User: One arginine in a target loop meets a glutamate, a phenylalanine and an aspartate from the same binder helix. The target is a pyridoxamine 5'-phosphate oxidase N-terminal domain-containing protein from Actinomycetes, and its partner is a 73-residue minibinder.

Target: MSTYRVDPGDPDAAYLAFWRERHLCTLTTLRADGSPHVVPVGVTYDPEARIARVITRSGSAKARHVRAAGDVGARVAVCQLEGARWATLEGLGRVYEDRERVAEAERRYAERYGRQPRPNPLRVVIEIELTGALGRG

Starting binder: DIMQEAGVKEVIFAAEDYDLDDSVLQRIVAEAARGKTPKERARKALEWAIRHLEENGGGPDLIAKLKAMLAAV

The predicted pose of the binder on its target:
Amino acid sequence: MSTYRVDPGDPDAAYLAFWRERHLCTLTTLRADGSPHVVPVGVTYDPEARIARVITRSGSAKARHVRAAGDVGARVAVCQLEGARWATLEGLGRVYEDRERVAEAERRYAERYGRQPRPNPLRVVIEIELTGALGRG
Amino acid sequence: DIMQEAGVKEVIFAAEDYDLDDSVLQRIVAEAARGKTPKERARKALEWAIRHLEENGGGPDLIAKLKAMLAAV
Repeated sequence: MSTYRVDPGDPDAAYLAFWRERHLCTLTTLRADGSPHVVPVGVTYDPEARIARVITRSGSAKARHVRAAGDVGARVAVCQLEGARWATLEGLGRVYEDRERVAEAERRYAERYGRQPRPNPLRVVIEIELTGALGRG
Repeated sequence: DIMQEAGVKEVIFAAEDYDLDDSVLQRIVAEAARGKTPKERARKALEWAIRHLEENGGGPDLIAKLKAMLAAV
């Protein structure tokens, strides 16, 4: 039994605060052969919707790996570390290209990171339907 | 944690703001990791990123931004 399990829909205040702080994360996706691909990303976490979001360009490797899983979703994880603090969100990722979802993801990114991404009509969002959360914020 | 160092983090944010490829993001971290101090790591990340963009026809505004960051290291 892990004492670091977190309900992704009901995190405690310290865990949520850690996800609001301006930290870069890693995103792990799986290549076709099952090997992991790990890349730096920004992440935004919405516990009420049980979603995490990663914005990226349409042709990125991470976007291709997630698309390859189709509608069932790609198993993915995001993780951030700061000293002894760490947090992982796990779930099923899907790529969305519609302007409404991308715009929402861009607004949330700007809120967390204090940076507006440059306009890009080919930007997409990986939405991660959260199935697990771990860590100690 | 190299990715959370202010200098390295700002290089990665700039690369993300300009939608650079996953391989470029991974390489920025790898080049930073060759440095022994936070200042050296930031410098290595910036020098590599600038060279990469110059060699591959990167946009001049991103190159100028990275050069300004390098001068401030």

How is the interface arranged?

Model: That arginine is target R115, met by binder E10, F13 and D17 in helix 1. The binder's opening loop lies near target L24 and L81, and helix 2 covers the target strand from H37 to P40. All structures and outcomes here come from computation, with no experimental test. Each variant is built on and compared with the template, meaning the best design so far.

User: What does Q26Y do in helix 2?

Model: It is expected to reduce affinity. Binder Q26 hydrogen-bonds to target H37 and the V38 backbone while resting against V39. Tyrosine may be unable to reproduce those amide bonds, though the variant has no reliable pose to show it.

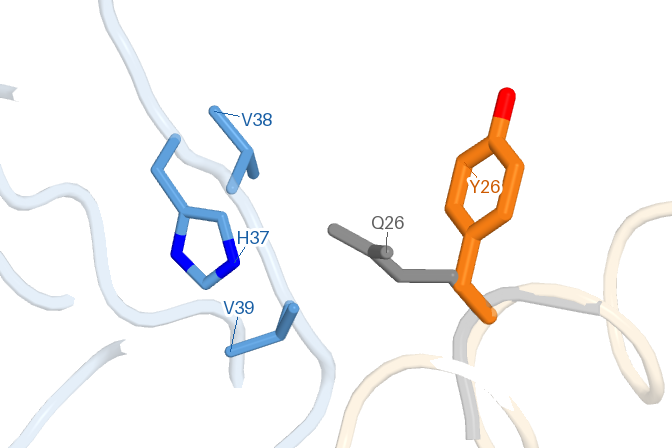
Q26Y near target H37, V38 and V39, with the old side chain gray, the new one orange and target residues blue. Each close-up shows one of several predicted models, with close polar atoms joined by dashes; the text counts only contacts that most of the models share.

User: And Q4K, in the opening loop?

Model: Predicted affinity falls sharply. Binder Q4 lies against target H23 and hydrogen-bonds to the backbone of L24 and L81. The variant's placement is uncertain, but lysine can only donate hydrogen bonds, so it plausibly fits worse than an amide that also accepts them.

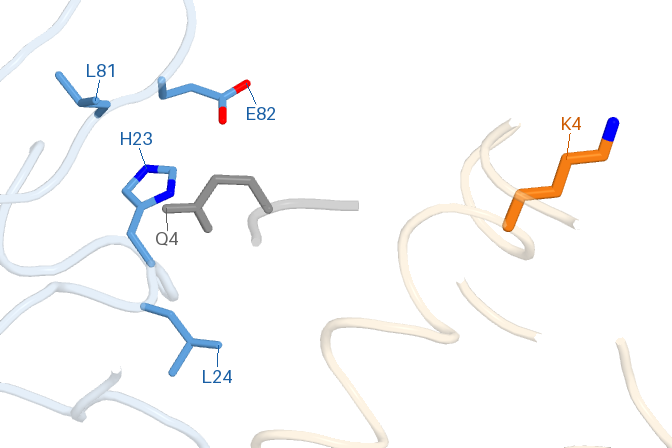
Q4K overlaid on the template's pose, beside target H23, L24, L81 and E82.

User: What about E10I with E16K in helix 1?

Model: The pair is strongly disfavored by the calculation. Binder E10 forms salt bridges with target R22 and R115, while binder E16 touches target V41 and hydrogen-bonds to Y109 and the G42 backbone. No dependable pose emerges. Making the helix more positive may suit this arginine-rich surface poorly, but neither substitution can be singled out.

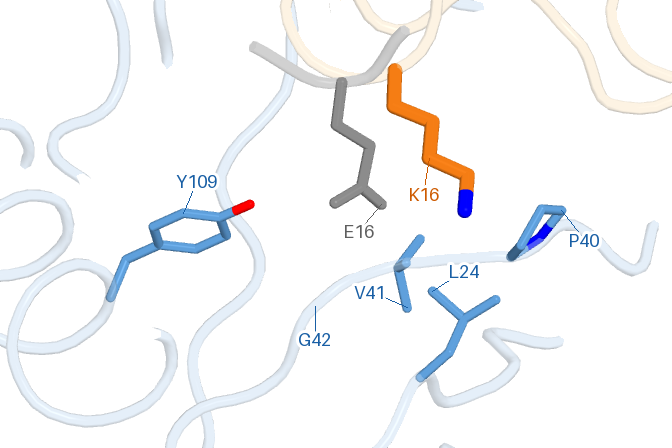
E16K among target L24, P40, V41, G42 and Y109.

User: How do E55R in helix 3 and D61E in helix 4 fare?

Model: Predicted affinity is about unchanged, so the template stays. Binder position 55 makes no lasting target contact with either side chain. The longer E61 reaches target R118 for a salt bridge, while binder E16 loses its bond to the target G42 backbone. An added salt bridge need not improve the whole design.

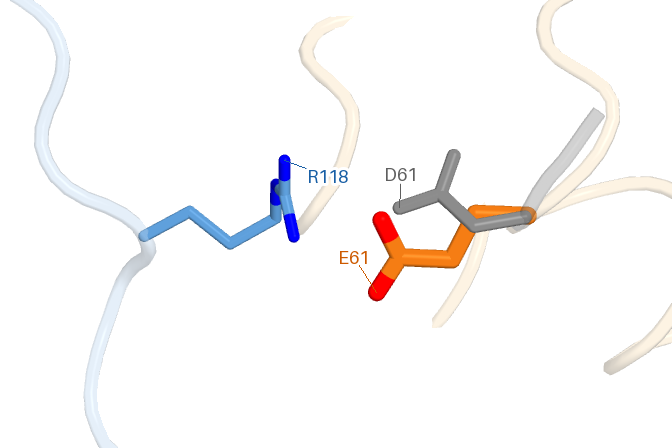
D61E beside target R118.

User: What happens with Y18W in helix 1 and D22Y in helix 2?

Model: This variant comes out far behind in the prediction. Binder Y18 leans on target R118. Binder D22 nestles against target H37, V39 and A61, hydrogen-bonds to the backbone of A61 and K62, and pairs with K62's charge. Added bulk or lost charge could be responsible, but the variant cannot be placed with confidence.

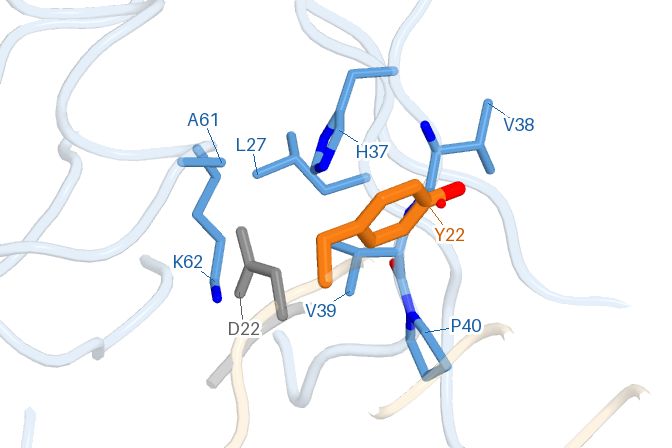
D22Y overlaid on the template's pose, near target H37, V39, A61 and K62.

User: And E10Q together with D22A?

Model: A large drop in affinity is predicted. Neutral side chains cannot keep binder E10's salt bridges to target R22 and R115, or binder D22's to target K62. The pose is unresolved, and this pair alone cannot show which loss matters more.

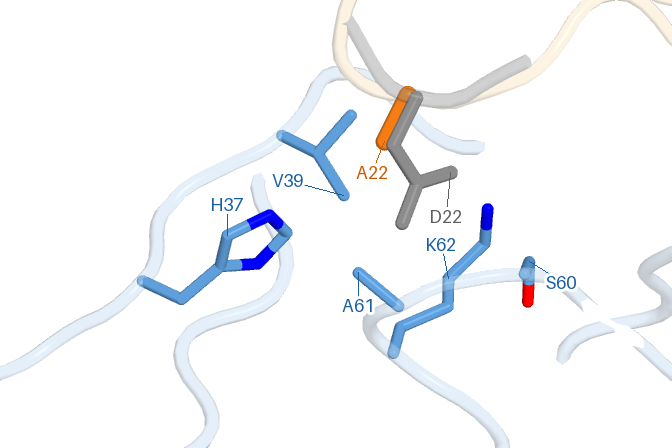
D22A overlaid on the template's pose, near target H37, V39, A61 and K62.

User: What about D17Q with L20D, in helix 1 and the following loop?

Model: The calculation heavily disfavors them. Glutamine removes the charge that binder D17 offers target R115, and binder L20, which only grazes target R57, becomes acidic. Without a trustworthy pose, either substitution could be at fault.

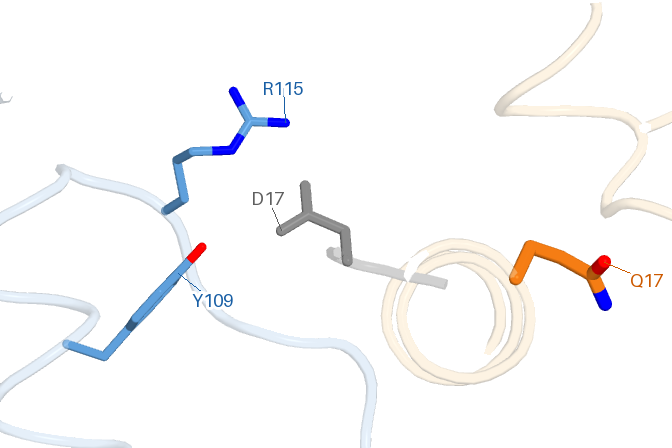
D17Q overlaid on the template's pose, beside target Y109 and R115.

User: How does D1N, at the binder's N-terminus, do with D61E?

Model: The combination is expected to enhance affinity and becomes the template. Where binder D1 only brushes target L81, N1 hydrogen-bonds to its backbone. Binder E61 again pairs with target R118. Since D61E gives no net gain alongside E55R, the new amide may be what helps, but neither substitution appears alone.

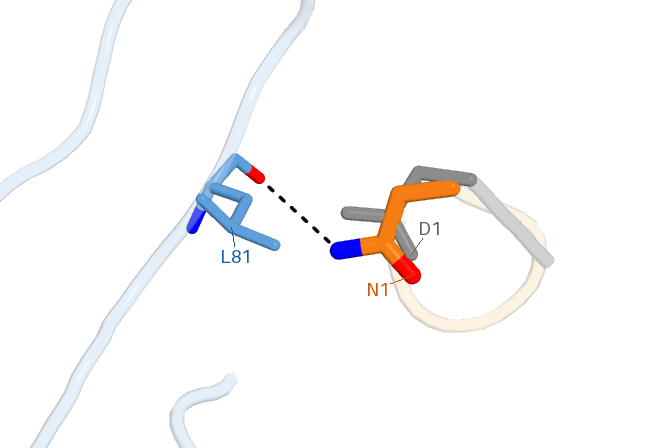
D1N beside target L81.

User: What does D22L do on this template?

Model: Predicted affinity falls steeply. Leucine has roughly aspartate's branched shape but cannot bond to the backbone of target A61 and K62 or pair with the lysine's charge. No reliable pose remains, and this single substitution suggests that the site depends on the carboxylate.

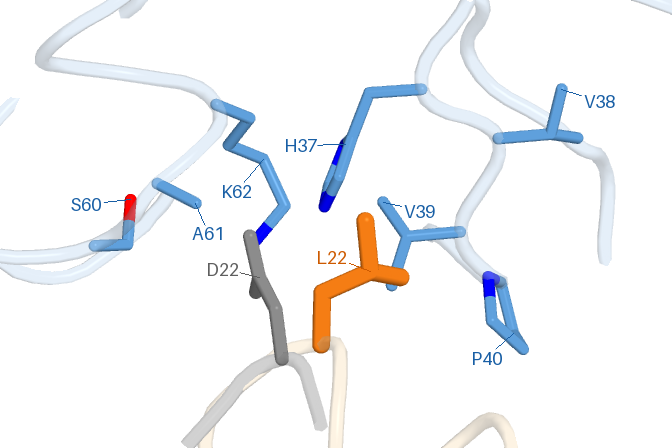
D22L overlaid on the template's pose, near target H37, V39, A61 and K62.

User: And Q4N with E16W?

Model: They come out far behind in the prediction. The shorter asparagine may not reach the target L24 and L81 backbone as binder Q4 does. Tryptophan replaces binder E16, a hydrogen-bond partner of target Y109, with a ring that may be too large. The placement is uncertain, and the two effects cannot be separated.

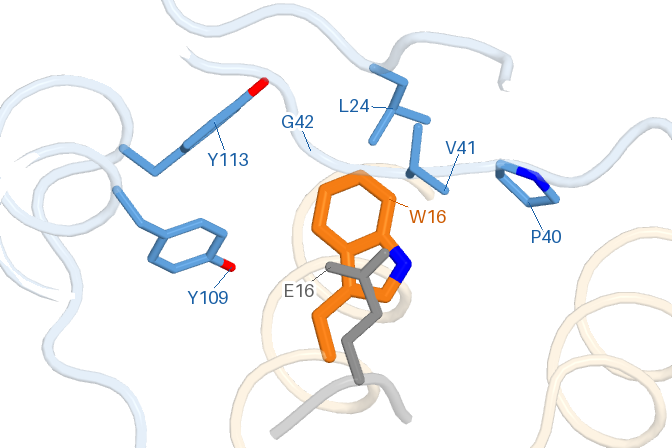
E16W among target L24, P40, V41, Y109 and Y113.

User: What about I12L with D17Q, both in helix 1?

Model: They are expected to reduce affinity greatly. Binder L12 keeps isoleucine's contact with target L24 and adds P40. Binder Q17 hydrogen-bonds to target Y109 and R115, but gives up aspartate's salt bridge with R115 and its contacts with R118. Binder Q4 also loses its hold on target H23, L24 and L81. The new contacts apparently do not repay these losses.

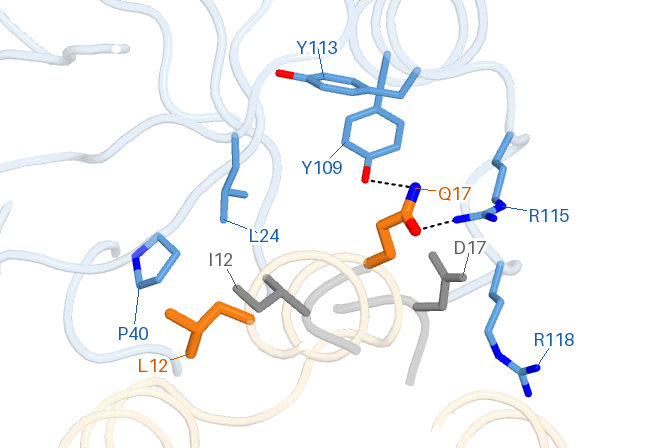
D17Q and I12L with target L24, P40, Y109, R115 and R118.

User: How does D17T fare alone?

Model: It is strongly disfavored by the calculation. Threonine rests against target Y109, R115 and P117, without the R115 salt bridge or the backbone hydrogen bond to R118. Elsewhere, binder M3 trades target P40 for L24. Losing a negative charge among arginines is the likely cost.

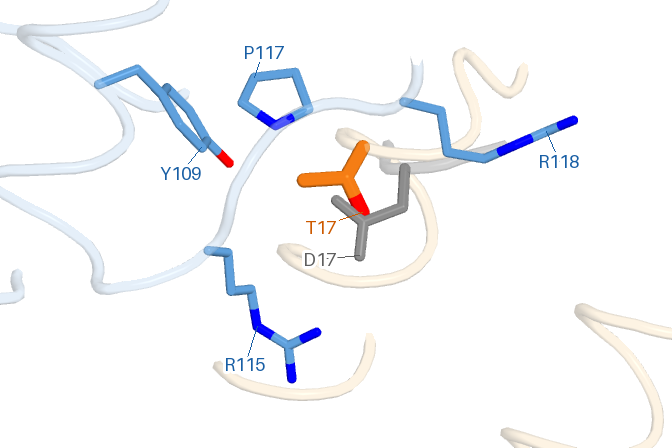
D17T beside target Y109, R115, P117 and R118.

User: And D17V?

Model: Predicted affinity falls. The binder shifts, leaving valine without aspartate's contacts to target R115 and R118 and only skimming P40, V41, G42 and Y109. New salt bridges join binder K9 to target E82 and binder E16 to target R118, while binder Q4 loses its target H23 and L24 contacts. The rearrangement may partly cushion the missing charge.

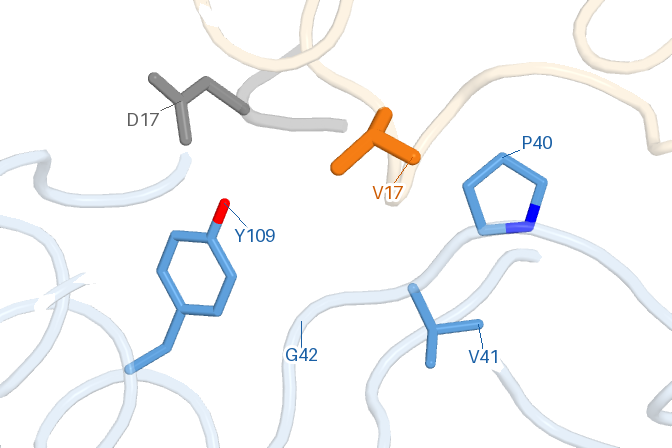
D17V near target P40, V41, G42 and Y109, with the template overlaid on the new pose.

User: What does E16I do?

Model: Predicted affinity rises markedly, and this variant becomes the template. Binder E16's hydrogen bond to target Y109 gives way to isoleucine packing against V41 and Y109. Next door, binder D17 gains a hydrogen bond to target Y109 and contact with P117, although binder D19 and D22 each lose a hydrogen bond. The patch seems to suit a compact hydrophobic group, which avoids the cost of burying a charge.

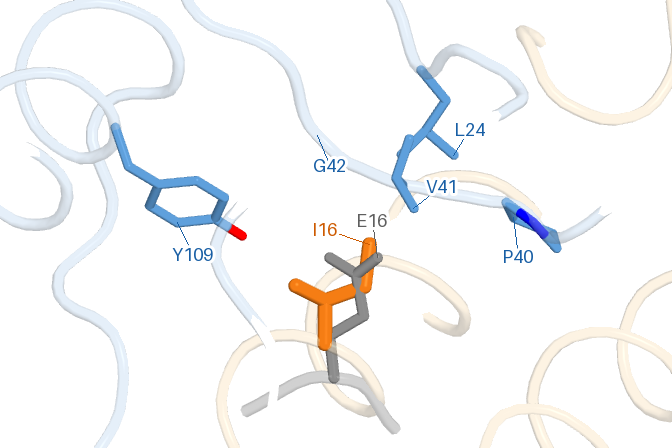
E16I among target L24, P40, V41, G42 and Y109.

User: What about D22A by itself?

Model: It comes out far behind in the prediction. In this template, binder D22 hydrogen-bonds to target H37 and the K62 backbone and forms a salt bridge with K62. A methyl group can do none of that, and the pose becomes uncertain. With leucine also disfavored, lost polar bonding is a likelier explanation than size.

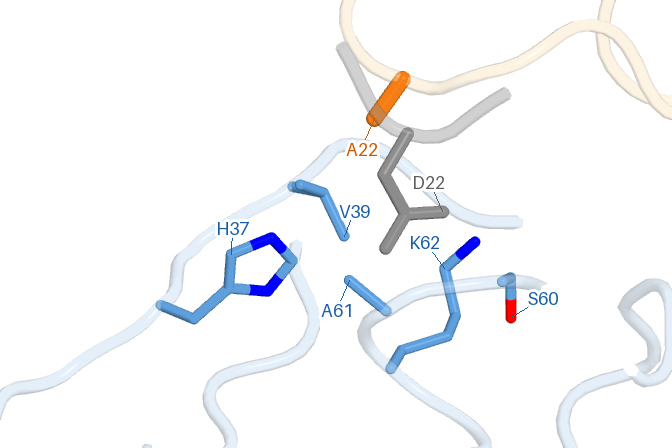
D22A near target H37, V39, S60, A61 and K62.

User: And M3E in the opening loop, with A14L in helix 1?

Model: The pair is disfavored by the calculation. Binder M3 lies across target L24, T26 and P40, whereas glutamate finds no stable partner. Binder position 14 only grazes target R115 either way, and binder Q4 and K9 each lose a bond to the target backbone. Lost methionine packing is a plausible cause, though it is not isolated.

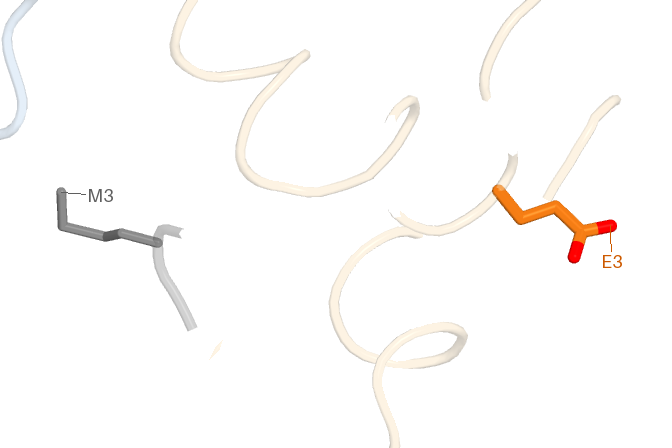
M3E with the template overlaid on the new pose and no target residue close enough to draw.

User: Which design is best overall?

Model: The one carrying D1N, E16I and D61E, which comes out far ahead of the start in the prediction and has a confidently modelled interface.

Its sequence: NIMQEAGVKEVIFAAIDYDLDDSVLQRIVAEAARGKTPKERARKALEWAIRHLEENGGGPELIAKLKAMLAAV

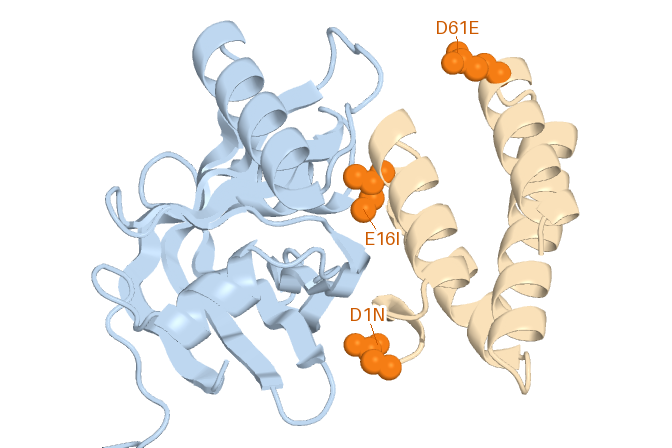
The final complex, with the target pale blue, the binder pale orange and side chains that differ from the start as orange spheres.

User: What does this target want from a binder?

Model: The predictions favor aspartate at binder position 17, facing target R115, and at position 22, facing target H37 and K62. At binder position 16 they prefer a compact hydrophobic side chain, isoleucine, against target V41 and Y109. Binder M3, I12, F13 and L25 supply further packing around target L24, V39 and P40.

They also favor amides that bond to the target backbone: glutamine at binder positions 4 and 26, and possibly asparagine at 1. Binder E10, D19, D21 and E61 pair with target arginines, though their individual worth is not established.

The substitutions to avoid, by these predictions, are those that neutralize binder D17 or D22, or put lysine at 4 or tyrosine at 26. Lysine or tryptophan at 16 and glutamate at 3 are also suspect, but that evidence comes only from paired substitutions.